Binder variants against a Tepidibacter DUF2922 protein

The target was a DUF2922 domain-containing protein from Tepidibacter.

Target sequence: MEKRLDMKFVKSDGKKVTVKVHSLKDDVDDSAIDALMDYIVSKNLFKFSGESIVKKESAEIVTTQTENVHIN

Starting binder sequence: QSTEIIIELAKLVGILIKQGISPDGESSEESFKSIEKKIESAEGSKEKRKEAKKFFKKILKLFEGVEPSDRFKKFLEEQ

Computed backbone of the complex, before any changes:
Amino acid sequence: MEKRLDMKFVKSDGKKVTVKVHSLKDDVDDSAIDALMDYIVSKNLFKFSGESIVKKESAEIVTTQTENVHIN
Amino acid sequence: QSTEIIIELAKLVGILIKQGISPDGESSEESFKSIEKKIESAEGSKEKRKEAKKFFKKILKLFEGVEPSDRFKKFLEEQ
Repeated sequence: MEKRLDMKFVKSDGKKVTVKVHSLKDDVDDSAIDALMDYIVSKNLFKFSGESIVKKESAEIVTTQTENVHIN
Repeated sequence: QSTEIIIELAKLVGILIKQGISPDGESSEESFKSIEKKIESAEGSKEKRKEAKKFFKKILKLFEGVEPSDRFKKFLEEQ
């Protein structure tokens, strides 16, 4: 199984954006994710589509499973 | 200014390691610690900046769709 972290933020223009992080470990700590989001906002590390990220909104962990199908 | 950016990258690394996030698909702790060590041990500001640029580019690949803020963008564009 593969896990992706989807972090939703509010940009400086009031619009929402989802920042995605791939390849999480299995037992991700919710408080550490919260701290990561706080750090991204407080330090103004990133922009998305030219706008600053100014507020955290929510986070989701998306789990994806791939099964191989035998074909000839 | 460069020192501040390096410190901020080091703090981001600590958060990423705690989440098990890896830029190369290997152990994230060993990968990020190796890069952090290279930055701290580099002689002179030119070599420190070179290693920090490599590191920041790896971090950017982990986050889909983001771009560096103006402060970090200027840092990446300097030679």

All structures and binding effects here were computed, not measured.

The first mutant was K18→Y + L60→K + F63→K. Binder K18 had hydrogen-bonded to target K25 and touched A32, while L60 and F63 shared target F46, with F63 also covering M7, V19 and V21. The binder's predicted hold loosened. No reliable pose emerged, but putting lysines against that hydrophobic patch was probably costly.

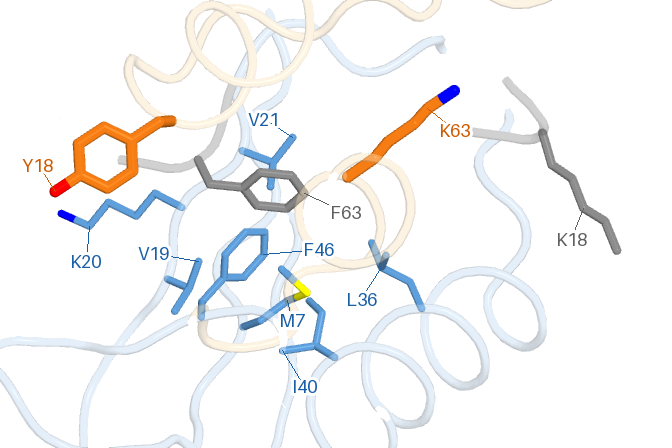
F63→K and K18→Y, laid onto the parent's pose near target V19, V21, L36 and F46, with old side chains gray, new ones orange and target residues blue. These views use one predicted model apiece and draw its polar contacts as dashes; the discussion ignores those that don't recur across predictions.

Next came G65→M + E67→Y + S69→Y, in a binder loop. G65 had grazed target K47 and F48, E67 had paired backbones with K47, and S69 had hydrogen-bonded to the N44 and L45 backbone. I read the prediction as a loss for binding. The complex could not be placed with confidence; perhaps the bulky replacements crowded this close backbone approach.

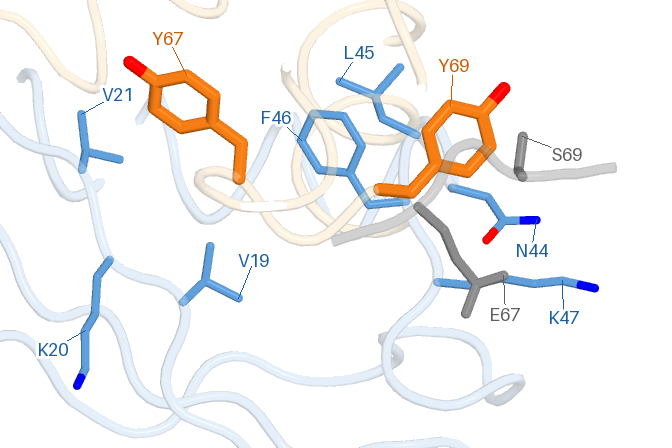
E67→Y and S69→Y, laid onto the parent's pose beside target N44 to K47.

In L60→F + L62→H + R71→F, the old L60 had rested on target F46, while L62 only skimmed K20 to H22 and R71 skimmed K43. This mutant was predicted to bind worse. Without a dependable pose, no single swap could be blamed.

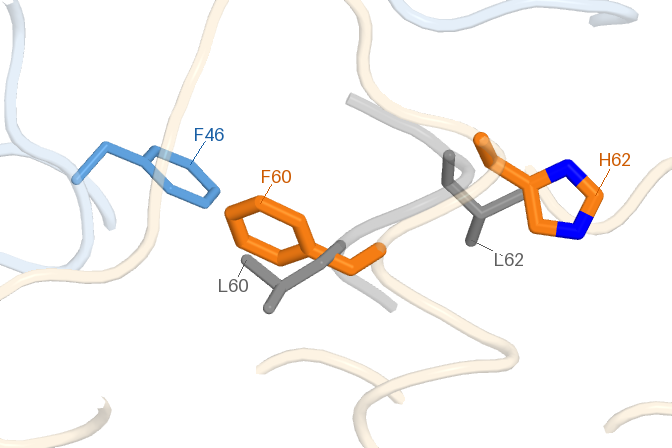
L62→H and L60→F, with target F46.

K11→E + L62→K + E67→N changed a lysine lying against target Y39, the peripheral L62, and the glutamate paired with target K47. Swapped into the parent sequence, the trio boosted predicted binding and was carried forward. E11 formed a salt bridge with target K43, K62 stayed peripheral, and N67 kept the backbone pairing. Trading like charges for opposite ones near K43 plausibly helped, though that swap was not tested alone.

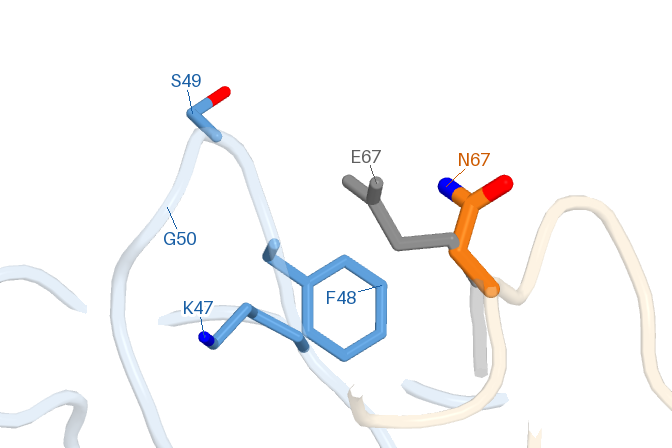
E67→N beside target K47 to G50.

Q19→R replaced a glutamine in the binder's first helix that touched target A32. The modelled hold tightened, and this became the parent sequence. R19 kept A32 and added a hydrogen bond to target S31, while binder I21 paired backbones with target K25. Arginine's longer reach probably helped secure this end of the interface.

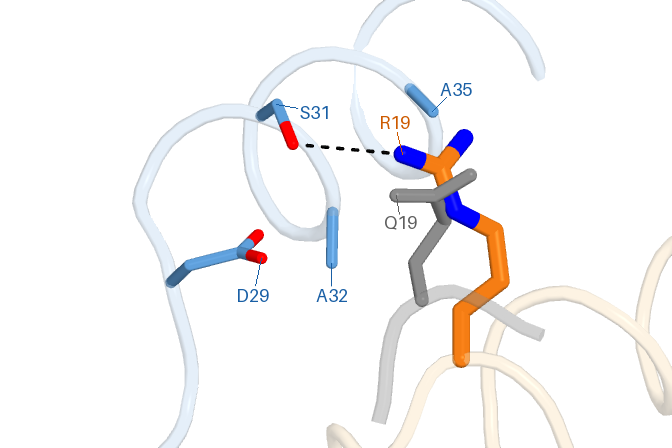
Q19→R with target D29, S31, A32 and A35.

N67→E restored the original residue where asparagine had paired backbones with target K47. As I see it, this was a large predicted loss. E67 kept the pairing and leaned on K47, but the distant bonds from binder R19 to target S31 and from I21 to target K25 disappeared. The local contacts did not explain the drop.

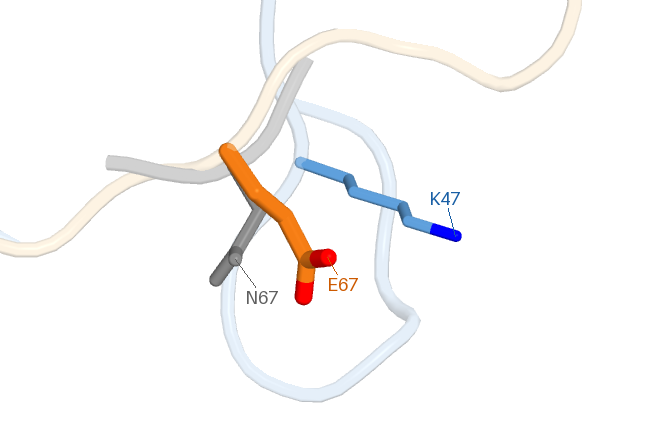
N67→E beside target K47.

F63→H + E64→I + N67→Q altered the phenylalanine covering target V19, V21 and F46, and the residues backbone-paired with target K20 and K47. The interface was predicted to bind far worse, and no trustworthy pose was found. As in the earlier mutant carrying lysine at 63, a more polar side chain may have suited the hydrophobic patch poorly.

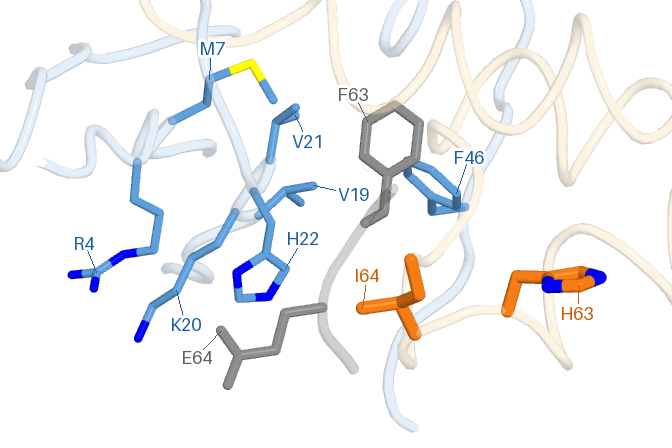
F63→H and E64→I, laid onto the parent's pose near target V19 to H22 and F46.

I21→L changed a binder loop residue that paired backbones with target K25 and nestled against A32 and L36. The swap impaired predicted binding. Leucine kept the hydrophobic contacts and reached target V28, but lost the backbone bond, and binder P23 left target K25. Isoleucine's branch close to the main chain may have shaped the loop better.

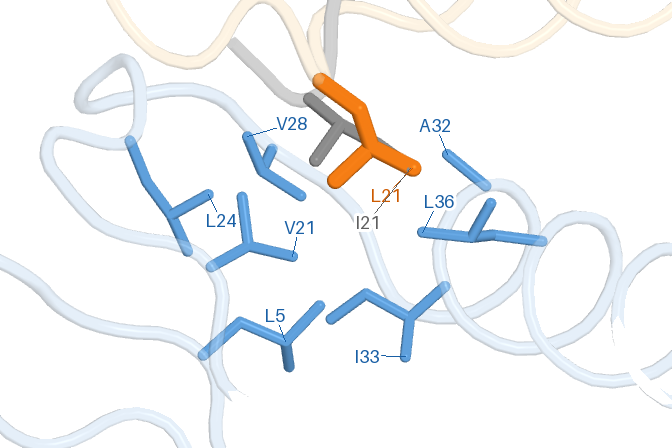
I21→L among target L24, V28, A32 and L36.

In S22→L + K62→L + N67→E, binder S22 had brushed target H22, S23 and K25, while K62 and N67 paired backbones with target H22 and K47. The computed hold tightened, and all three swaps were kept. Both pairings survived and L22 remained marginal. Binder L9 and L12 settled onto target L45, and E8 took over the K43 salt bridge from E11. Since N67→E had done badly alone, its effect apparently depended on the accompanying leucines.

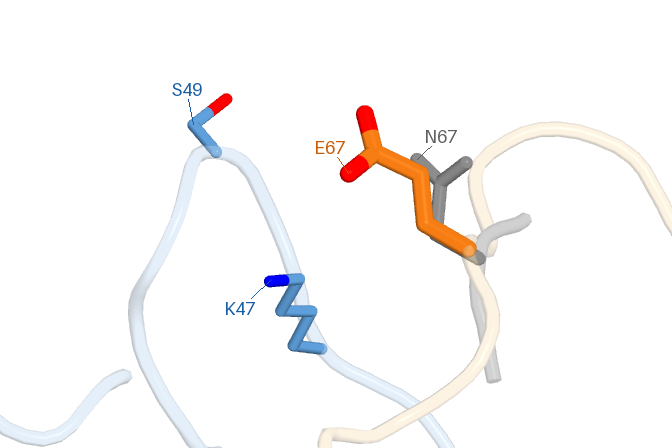
N67→E with target K47 and S49.

G14→E + P23→K + F72→M replaced a proline lying on target S23 and L24, plus two residues without steady target contact. To my eye, this was a predicted loss. K23 paired backbones with target S23, M72 reached L45, and E14 found no partner. However, binder L12 left target L45 and F46, and E8 lost its salt bridge, which may have outweighed those gains.

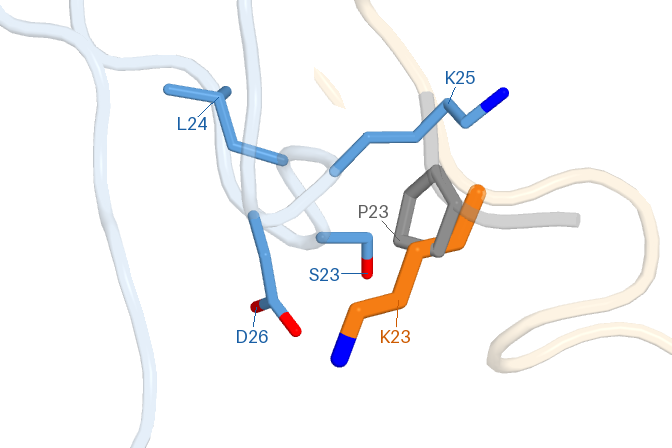
P23→K along target S23 to D26.

With I15→F + E64→D + S69→F, the outgoing I15 had sat on target L36 and Y39, E64 on K20 and H22, and S69 against the N44 and L45 backbone. The mutant was expected to bind far worse. F15 added target A35 and D64 kept its contacts, but F69 retained only F46, and binder E8 lost Y39 and K43. Losing serine's hydrogen bonds was a likely contributor.

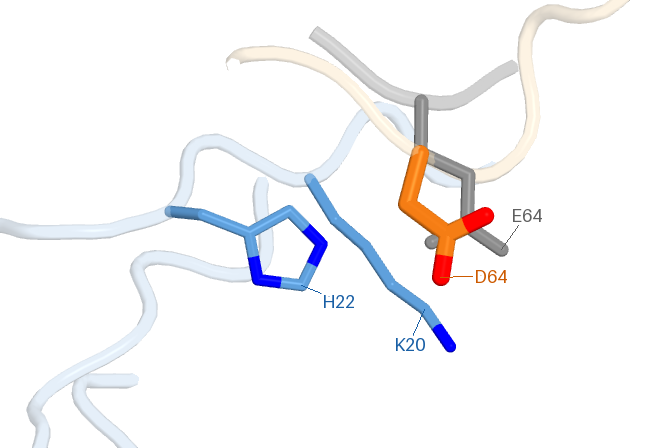
E64→D beside target K20 and H22.

L9→F + L22→D + E64→D involved a leucine on target L45, another at the rim near K25, and the glutamate against K20 and H22. In the parent sequence, these swaps sharply impaired predicted binding. The pose shifted: F9 still touched target L45, D22 grazed K25, D64 kept only its backbone bond, and binder L12 left L45 and F46. The larger ring at 9 might have displaced the helix.

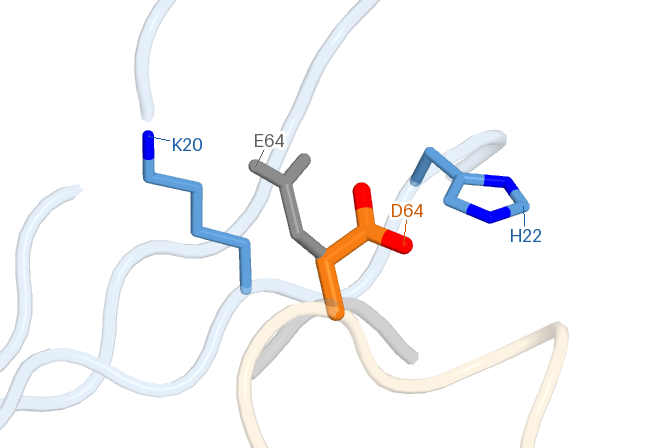
E64→D with target K20 and H22.

In P23→K + G25→V + I59→V, binder P23 had lain on target S23 and L24, G25 had no lasting contact, and I59 just reached target F46. The predicted hold tightened, making this the parent sequence. K23 again paired backbones with target S23, binder L12 gained target I40, and E64 hydrogen-bonded to H22. Neither valine engaged the target steadily. Lysine offers the backbone NH that proline lacks, which may have helped, but its earlier appearance in a losing mutant argues against giving it sole credit.

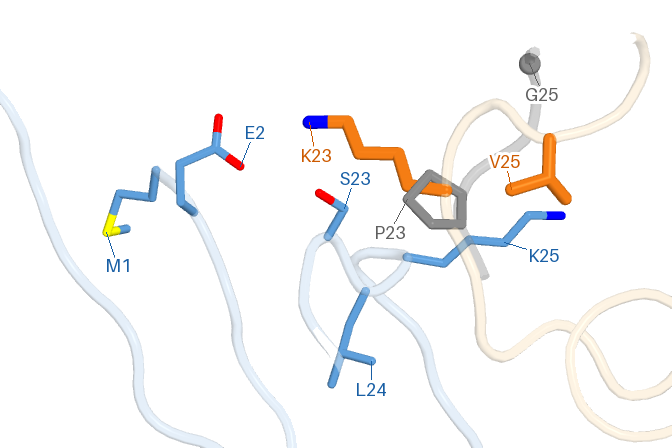
P23→K and G25→V near target E2 and S23 to K25.

L16→E changed a first-helix leucine resting on target L36. I take the result as a large predicted loss. E16 still touched L36, but binder L12 lost target I40 and R19 lost its bond to S31. A carboxylate against a hydrophobic surface probably unsettled the helix.

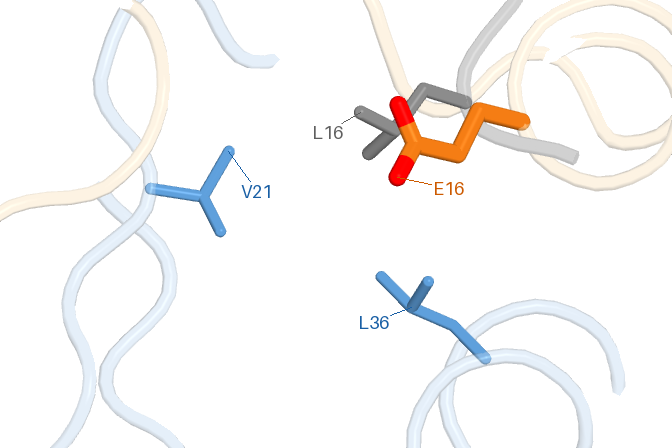
L16→E with target V21 and L36.

E11→D shortened an acid that lay against target Y39. The interface was predicted to bind about the same, and E11 stayed. Aspartate kept the contact and added a hydrogen bond to Y39, suggesting that either acid fitted.

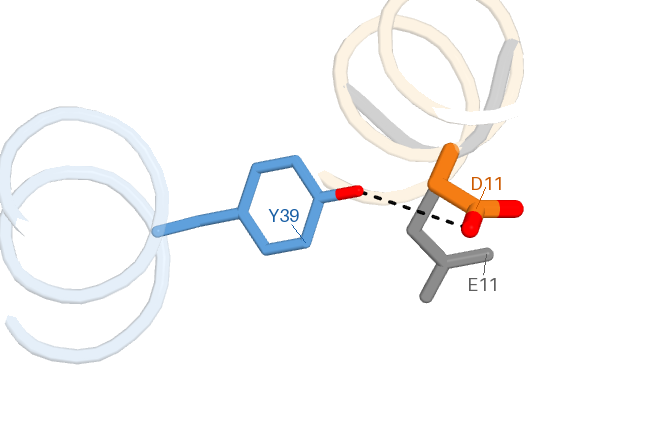
E11→D beside target Y39.

R71→K replaced an arginine hydrogen-bonded to the backbone of target N44. The swap left predicted binding essentially unaltered and was not kept. Lysine bonded to the target K43 backbone instead, so either long, basic donor seemed adequate.

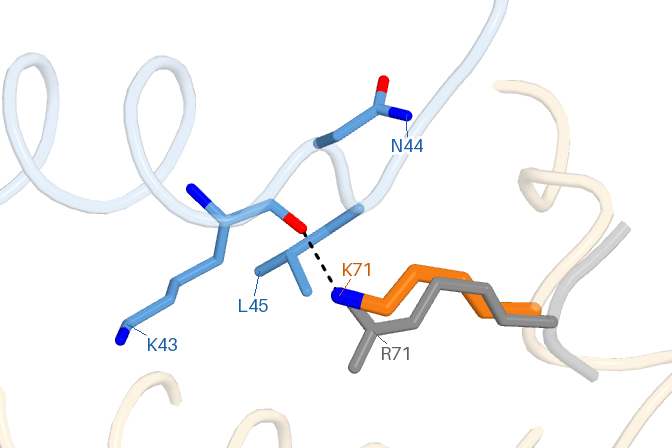
R71→K near target K43, N44 and L45.

L16→I + E67→W + S69→Y changed the leucine on target L36 and the loop residues bonded to the backbone of target N44, L45 and K47. The modelled hold loosened greatly. I16 kept L36, but W67 gave up the K47 pairing, Y69 retained only part of serine's bonding, and binder D70 lost its salt bridge to target K47. Large rings again appeared to suit this loop poorly.

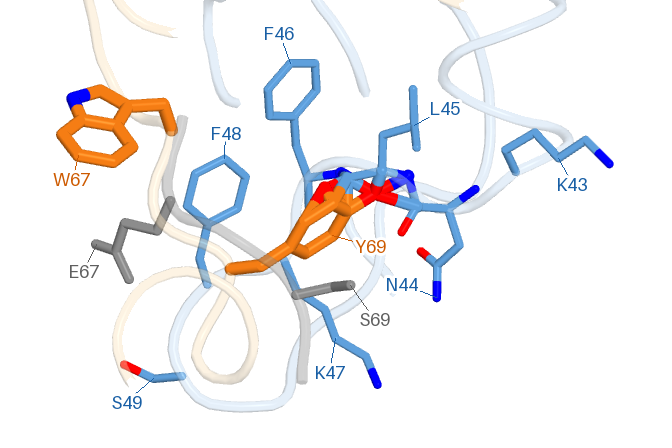
S69→Y and E67→W along target K43 to S49.

In L16→W + E64→Q + R71→H, the old residues had touched target L36, K20 and H22, and the N44 backbone, respectively. I see a large predicted loss here. W16 stayed on L36, Q64 kept only its backbone bond, and H71 lost steady contact. Binder L12 came away from target I40, L45 and F46, possibly because tryptophan propped the helix up.

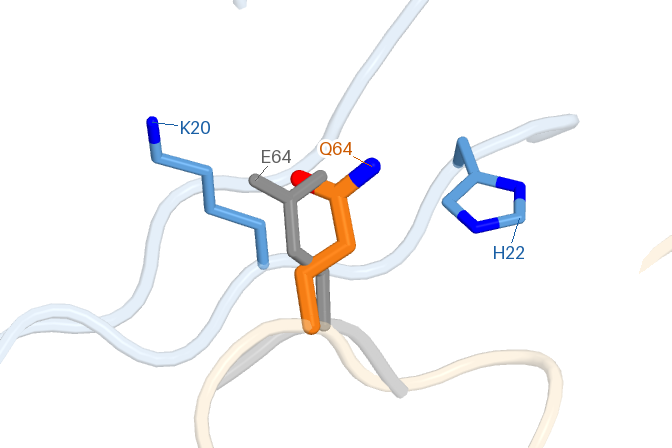
E64→Q beside target K20 and H22.

The best design overall was therefore the mutant that introduced P23→K + G25→V + I59→V. It also carried K11→E, Q19→R and S22→L, with positions 62 and 67 back at their starting residues. Its predicted binding was far better than at the start, and its interface was modelled with confidence.

Final binder sequence: QSTEIIIELAELVGILIKRGILKDVESSEESFKSIEKKIESAEGSKEKRKEAKKFFKKVLKLFEGVEPSDRFKKFLEEQ

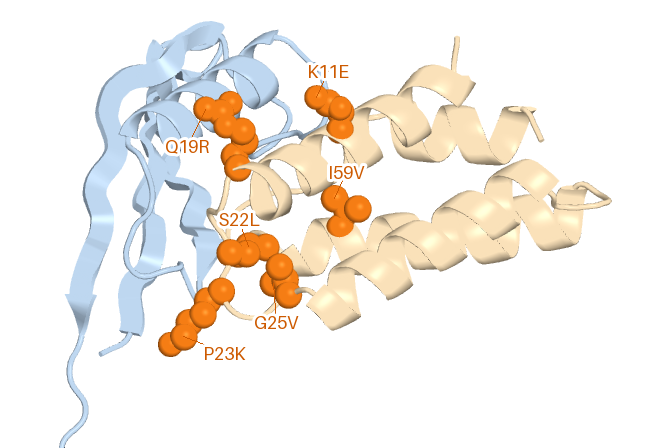
The final complex, target pale blue and binder pale orange, with side chains that differ from the start as orange spheres.

The predictions favored a hydrophobic center, with binder L9, L12, I15 and L16 over target L36, Y39, I40 and L45, and binder L60, F63 and V66 over target V19, V21 and F46. Around it, they favored backbone pairing from binder I21, K23, E64, E67 and S69 to target K25, S23, K20, K47 and L45, respectively. Isoleucine was preferred to leucine at 21, and the small serine at 69 was never bettered. At the rim, the preferred binder had arginine at 19 for target S31, acids at 8 and 11 near target K43 and Y39, D70 for target K47, and arginine or lysine at 71. Glutamate versus asparagine at 67 depended on context.

The clearest thing the predictions disfavored was an acid at binder position 16. Polar residues at 63, aromatics at 67 or 69 or in place of the first helix's aliphatic residues, and replacements for E64 also accompanied predicted losses, although only in combination with other swaps.